Side-chain changes in a minibinder against a Dermatophagoides DUF866 protein

The target was the DUF866-domain-containing protein from Dermatophagoides.

Target sequence: MIFSYIVCLSGITNHWKKMRVSVLEIWAQLENVTNLKVTSQYEYHMKFKCNNCGTETENFMTFSDDNKVPLMGGKSFVNLIFKCKTCSRPSNVSVIEGSIRPYLAEDSLNFKPFVEFDCRGCDPLLFEPIDHFQCTNMDNTTEFNEVDLSELNWADYDERSNESVGIYDFKYRFTTVKKSTK

Starting binder sequence: SEEELQQLQQQFNQLYQQYQQVKQQQASGGKGKSEKKRQLKRLKRQMKDVLIKMYRLRKRMAQ

Predicted starting complex, target first:
Amino acid sequence: MIFSYIVCLSGITNHWKKMRVSVLEIWAQLENVTNLKVTSQYEYHMKFKCNNCGTETENFMTFSDDNKVPLMGGKSFVNLIFKCKTCSRPSNVSVIEGSIRPYLAEDSLNFKPFVEFDCRGCDPLLFEPIDHFQCTNMDNTTEFNEVDLSELNWADYDERSNESVGIYDFKYRFTTVKKSTK
Amino acid sequence: SEEELQQLQQQFNQLYQQYQQVKQQQASGGKGKSEKKRQLKRLKRQMKDVLIKMYRLRKRMAQ
Repeated sequence: MIFSYIVCLSGITNHWKKMRVSVLEIWAQLENVTNLKVTSQYEYHMKFKCNNCGTETENFMTFSDDNKVPLMGGKSFVNLIFKCKTCSRPSNVSVIEGSIRPYLAEDSLNFKPFVEFDCRGCDPLLFEPIDHFQCTNMDNTTEFNEVDLSELNWADYDERSNESVGIYDFKYRFTTVKKSTK
Repeated sequence: SEEELQQLQQQFNQLYQQYQQVKQQQASGGKGKSEKKRQLKRLKRQMKDVLIKMYRLRKRMAQ
């Protein structure tokens, strides 16, 4: 009921620009690690579904936060542009600035927001985790910068703390939220 | 089982000892530098696999 809220604010109808945000939530069992995250250089591997005709992308599409593609003659930028193979409707995808959130030790065994996407013309369908996740040990004295979650499990030994570390049974889901923007 | 978990712990300890020995040999600058690098990668992978097996076993035992 976004339209109802807008009307109640001023007695004057203002239609606030709304943005549909696709939230990638993750779930994992953490062992002796915290601050599981990705950088702006992380390469996302995702499949999408066309909002017009429902056709799914055949292959994983790749994009990253720090790799910009010009949209509409170069006045704005996004991270991925493609067209539906069935209906030719254009789609674009952007990583929402500042949305990358670390998954903490206290988040273990709970779905939490991890990163957000602005998807136009499409919705995310699948996410394939790869390598280059990052995490730390519990007191942030050891950094792991090459965490590979492609098999949904990762383990290592932290010589500094003399204990095993791990990220297990990695899971994800997409949720959609609407945000009021400028 | 507890017996199986103990066997996995012993296997990890043996791999870790081998890893430390090869790592020390590499730091000393001996022959076979490329061979030792490959051996370290193999040992690291084996250690990871044992740790994951131990996790899975502990999870089953907690059910």

All structures and effects on binding described here were computed predictions, not measurements.

Round 1 made the change R56F in the binder's second helix, where the arginine only grazed target residues N153 and D169. The design ranked better and became the parent, the design on which further changes were made. F56 lay against target N153, Y168 and D169, while nearby the binder's Y55 exchanged its contacts with D169 for one with target E31. An aromatic ring probably covered this patch more effectively than a flexible, charged chain.

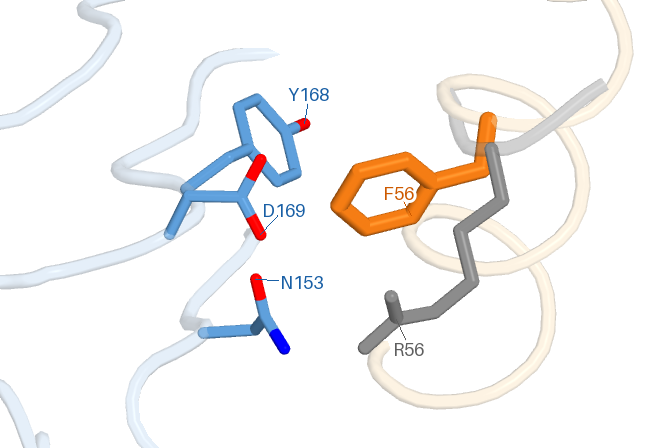
R56F beside target N153, Y168 and D169, with the old side chain in gray, the new one in orange and target residues in blue. These views use one predicted model apiece and draw its polar contacts as dashes; the description keeps to bonds found in a majority of the models.

Round 2 tried K48L, replacing a second-helix lysine that rested on target A155. It ranked far worse, and the parent was kept. The leucine touched target A155 and D156, and the binder's Y16 lost a hydrogen bond to target E159. A purely nonpolar side chain may have been a poor neighbor for the acidic D156 and the polar backbone of this strand.

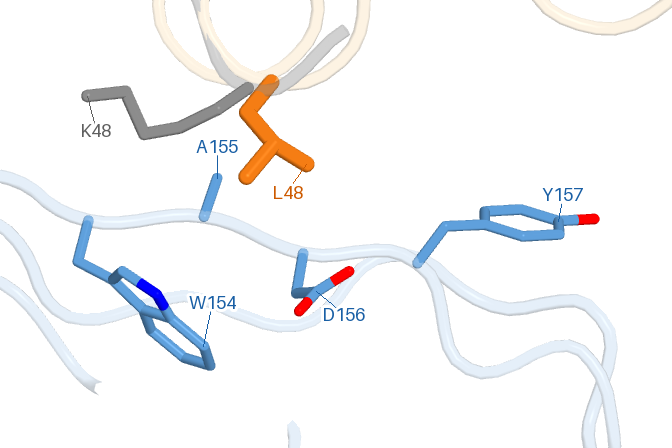
K48L with target W154, A155, D156 and Y157.

Round 3 combined K23R+K48Q. In the parent, K23 on the first helix made only glancing contact with target E159, and K48 lay against target A155. The pair ranked better and was carried forward as the new parent. R23 formed a salt bridge with E159, although the binder's Q20 lost its hydrogen bond to that residue. Q48 kept the contact with A155 and added a hydrogen bond to its backbone. Either new polar interaction could have helped, and their contributions could not be separated.

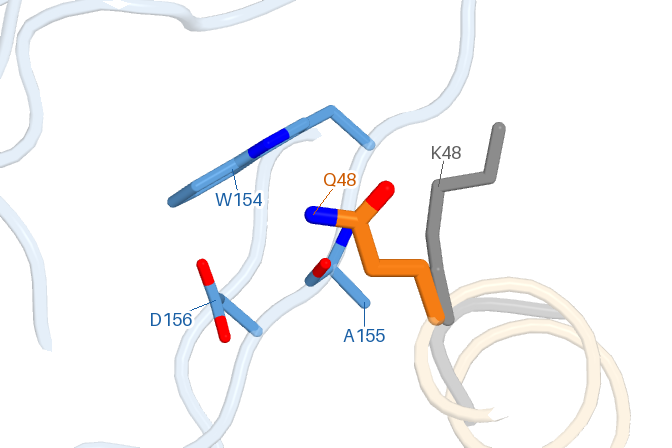
K48Q with target W154, A155 and D156.

Round 4 introduced Y16K+L51M. The binder's Y16, on the first helix, touched target Y157 and hydrogen-bonded to E159, while its L51, on the second, sat against target A155, D156 and Y157. This design ranked far worse than the parent. K16 reached only Y157, and M51 traded Y157 for target S164. The binder's Y19 picked up contacts with Y157 and E159, but its F12 lost touch with Y157. Disturbed packing around that target tyrosine was a plausible cause, with neither change singled out.

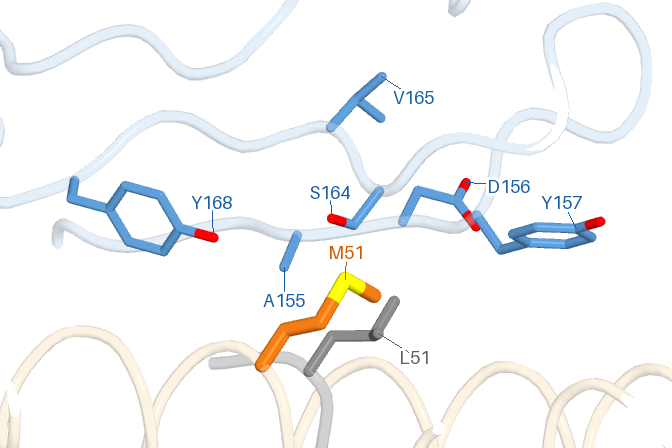
L51M among target A155, D156, Y157, S164, V165 and Y168.

In round 5, Q48R replaced the glutamine that hydrogen-bonded to the backbone of target A155. The ranking was essentially unchanged, so Q48 stayed. The arginine found different partners, making a salt bridge with target E151 and a hydrogen bond to the backbone of target N153. These interactions apparently made up for those lost at A155.

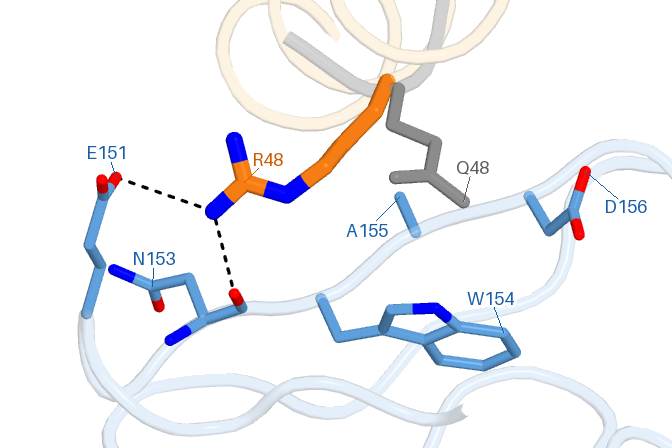
Q48R with target E151, N153, W154, A155 and D156.

Round 6 tested L51G, at the leucine lying across target A155, D156 and Y157. The result ranked far worse. Glycine made only faint contact with target A155 and Y168, and the binder's Q48 and I52 lost their packing against target A155 and W154, respectively. Removing the side chain probably left a hollow in the middle of the interface, and glycine's flexibility may also have loosened the helix.

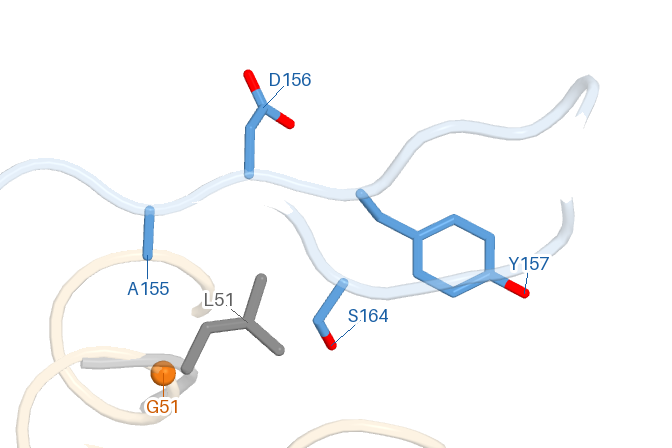
L51G with target A155, D156, Y157 and S164.

Round 7 made R58L near the end of the second helix, where the arginine formed a salt bridge with target E31. The design ranked about level with the parent, which was retained. Leucine had no consistent contact with the target, suggesting that the salt bridge added little to predicted binding. Ion pairs exposed to water often contribute less than their appearance implies.

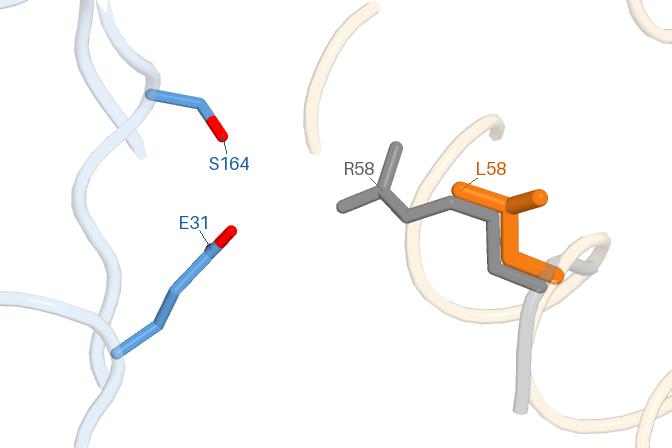
R58L with target E31 and S164.

The change in round 8 was Q48H, at the glutamine that touched target A155 and bonded to its backbone. It ranked worse. Histidine preserved both interactions and also lay against target D156, forming a hydrogen bond to it, so the contacts alone did not explain the decline. A rigid ring may have fitted this strand less comfortably than a flexible chain.

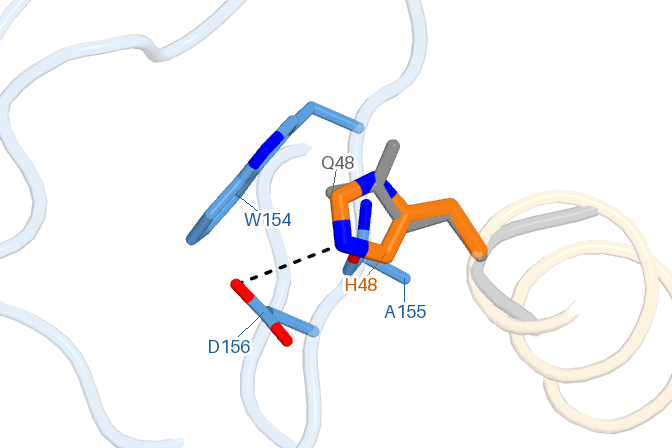
Q48H with target W154, A155 and D156.

Round 9 used R58E to reverse the charge of the binder residue paired with target E31. There was no appreciable difference in rank, and the parent stood. The glutamate found no lasting partner on the target. Since both a nonpolar and an acidic replacement were tolerated, position 58 appeared to be peripheral.

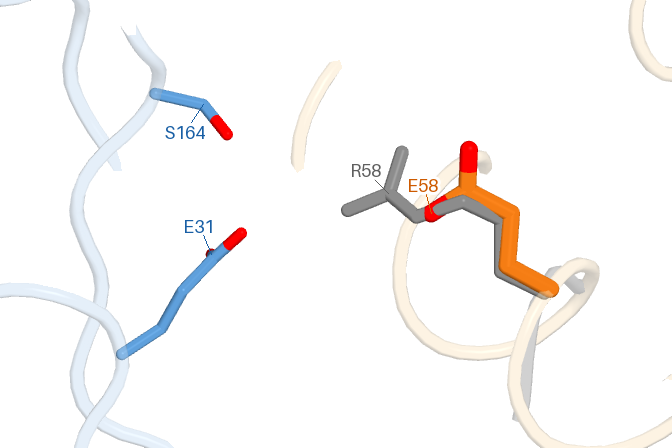
R58E with target E31 and S164.

Round 10 tried Q48F, again replacing the glutamine bonded to the backbone of target A155. The variant ranked far worse. Phenylalanine rested on target A155 and D156 without that hydrogen bond. The binder's K44 also lost its salt bridge to D156, and its L51 lost contact with target Y157. Taken together, the variants at position 48 suggested a need for both polarity and flexibility: lysine, glutamine and arginine have both, histidine is polar but stiff, and leucine and phenylalanine lack a polar tip.

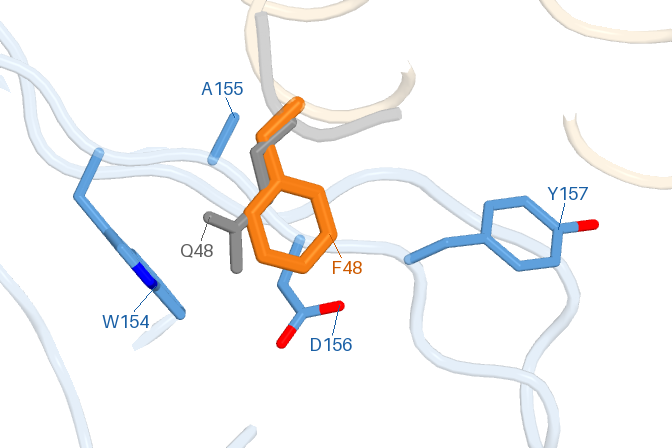
Q48F with target W154, A155, D156 and Y157.

Round 11 paired K44R+L51R on the second helix. K44 had formed a salt bridge with target D156, and L51 had covered target A155, D156 and Y157. Against the parent, the combination ranked far worse. R44 maintained the salt bridge, whereas R51 left the leucine's patch for a salt bridge with target E31 and a hydrogen bond to target S164. Lost nonpolar packing at position 51 was the likelier cause, in keeping with L51G, although K44R was not tested alone.

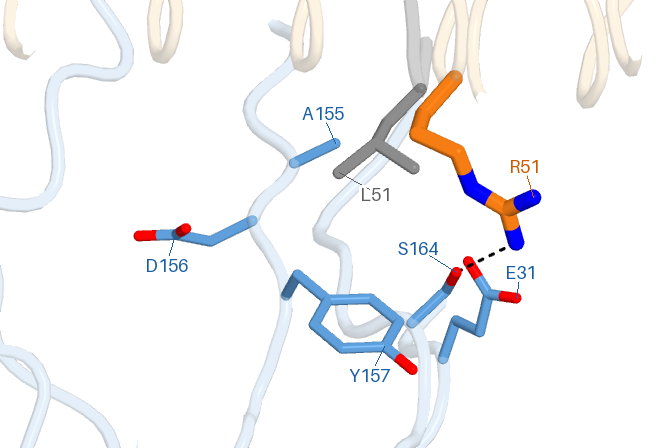
L51R with target E31, A155, D156, Y157 and S164.

Round 12 changed adjacent aromatic residues with Y55M+F56T. Y55 had hydrogen-bonded to target Q29 and leaned on E31 and Y168, while F56 had touched target N153, Y168 and D169. The design ranked worse. Methionine kept the contacts with E31 and Y168 but not the bond to Q29, and threonine did not reliably reach the target. The binder's R58 also lost its salt bridge. The loss of either ring, or of both, could have accounted for the result.

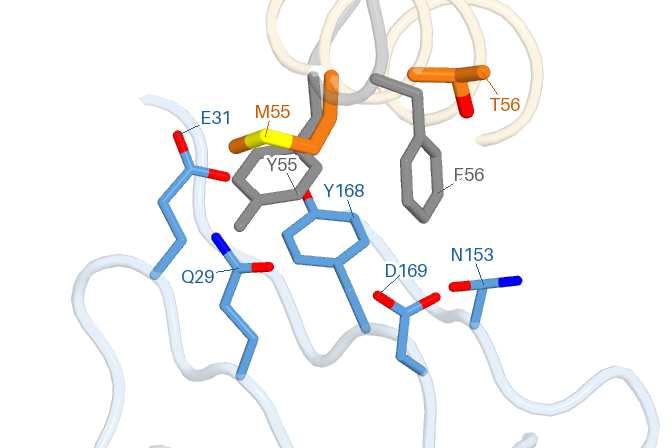
Y55M+F56T with target Q29, E31, N153, Y168 and D169.

Round 13 made N13D in the first helix, at an asparagine with no persistent target contact. The ranking held about steady, and the change was not adopted. Aspartate likewise stayed clear of the target, which was probably why its negative charge mattered little.

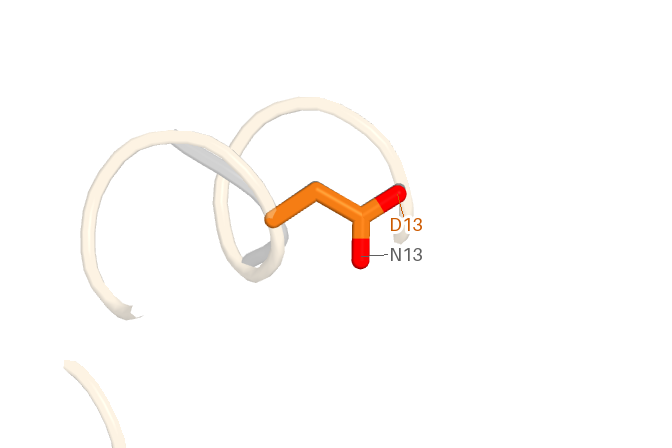
N13D, with no target residue near enough to be drawn.

In round 14, F56Y added a hydroxyl to the ring lying against target N153, Y168 and D169. The design ranked about the same as the parent, so F56 remained. Tyrosine kept the packing with Y168 and hydrogen-bonded to D169, but no longer touched N153. An aromatic ring against Y168 seemed to be the useful feature common to both residues, with the hydroxyl bringing no net benefit.

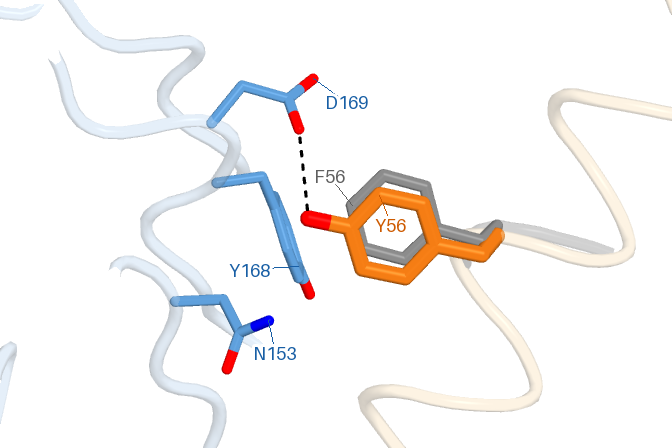
F56Y with target N153, Y168 and D169.

Round 15 tested Y55I, replacing the tyrosine that bonded to target Q29 and contacted E31 and Y168. This change ranked worse. Isoleucine retained only Y168. Its binder neighbors were affected too, as F56 lost contact with target Y168 and D169, and R58 lost its salt bridge to E31. The tyrosine therefore seemed both to make its own interactions and to help seat this end of the helix.

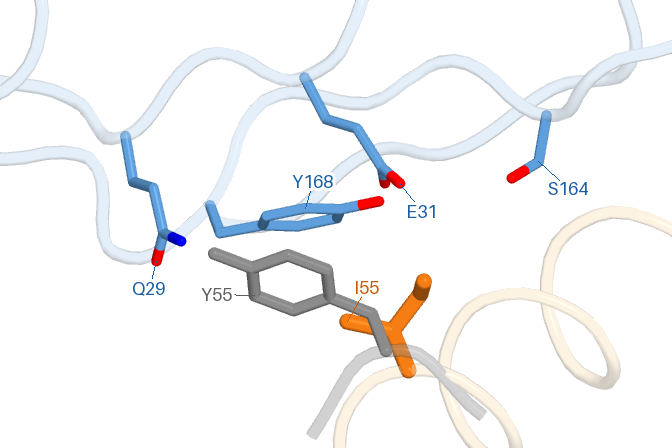
Y55I with target Q29, E31, S164 and Y168.

Round 16 tried Y55L at the same tyrosine, which spanned target Q29, E31 and Y168. The design ranked far worse than the parent. Leucine also touched only Y168, and the binder's F56 again came away from target Y168 and D169. Shorter aliphatic side chains apparently could not replace the reach and hydroxyl of tyrosine, though the contacts did not show why leucine cost more than isoleucine.

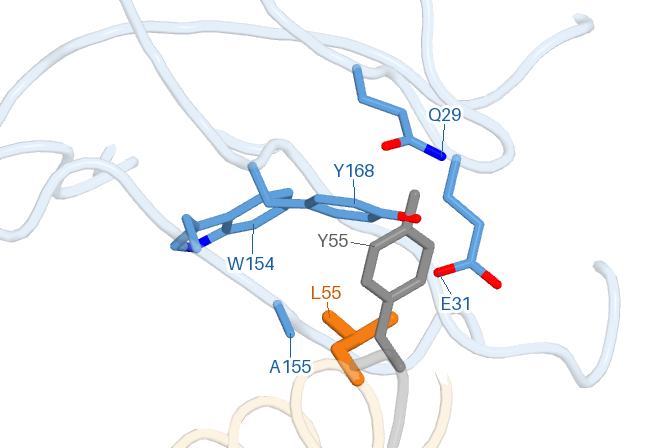
Y55L with target Q29, E31, W154, A155 and Y168.

Round 17 made I52V, shortening a second-helix side chain that rested on target N153 and W154. It ranked on a par with the parent and was not carried forward. Valine kept both contacts and added target A155. Elsewhere, the binder's R45 gained a salt bridge with target D148, and its Q48 a hydrogen bond to target D156. The smaller branched residue seemed sufficient here, and the extra contacts brought no evident advantage.

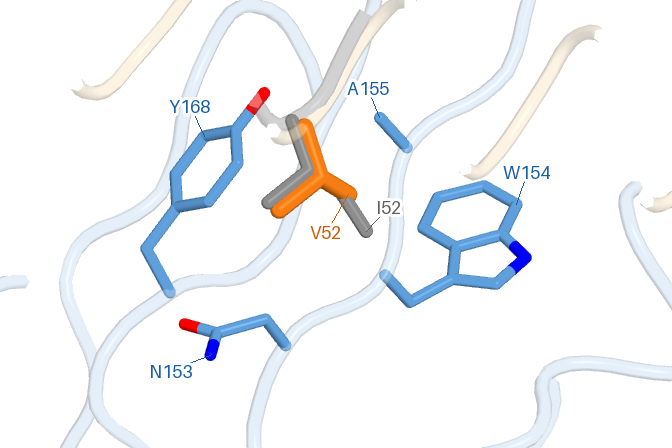
I52V with target N153, W154, A155 and Y168.

The best design overall was the parent established in round 3. It carried K23R+K48Q+R56F, ranked far better than the starting binder and had a confidently predicted interface.

Final binder sequence: SEEELQQLQQQFNQLYQQYQQVRQQQASGGKGKSEKKRQLKRLKRQMQDVLIKMYFLRKRMAQ

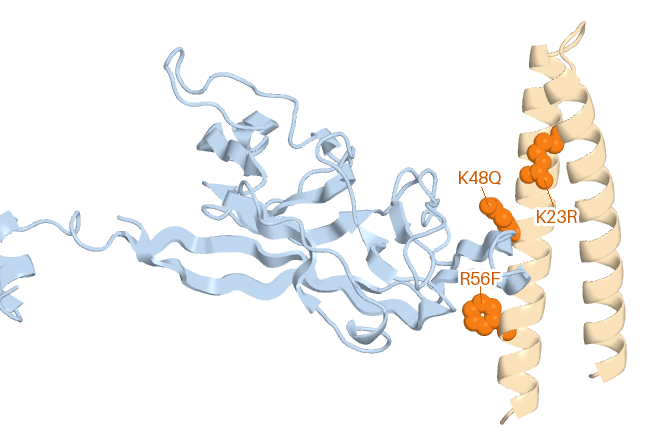
The whole final complex, with the target in pale blue, the binder in pale orange and side chains that differ from the start as orange spheres.

For this target, the predictions favored a binder that covered the strand from N153 to Y157 and the nearby Y168, chiefly through binder positions 48, 51, 55 and 56. Position 51 did best with leucine against target A155, D156 and Y157. Position 55 favored tyrosine, which could lie against target Y168 while hydrogen-bonding to Q29, and position 56 favored an aromatic ring, either phenylalanine or tyrosine. Position 48 preferred a flexible polar side chain able to bond to the target's backbone, with glutamine and arginine performing alike. Between them, position 52 accepted isoleucine or valine.

Around this core, the best design placed F12 and Y16 against target Y157, Y16 and R23 against target E159, and K44 against target D156, although the separate value of these contacts was not established. Binder positions 13 and 58 tolerated the replacements tried. The predictions argued against nonpolar or ring-shaped side chains at 48, aliphatic ones at 55 and glycine at 51. Methionine or arginine at 51, lysine at 16 and threonine at 56 were also suspect, but appeared only in paired changes. Added hydrogen bonds and salt bridges did not rescue designs that had lost the central packing.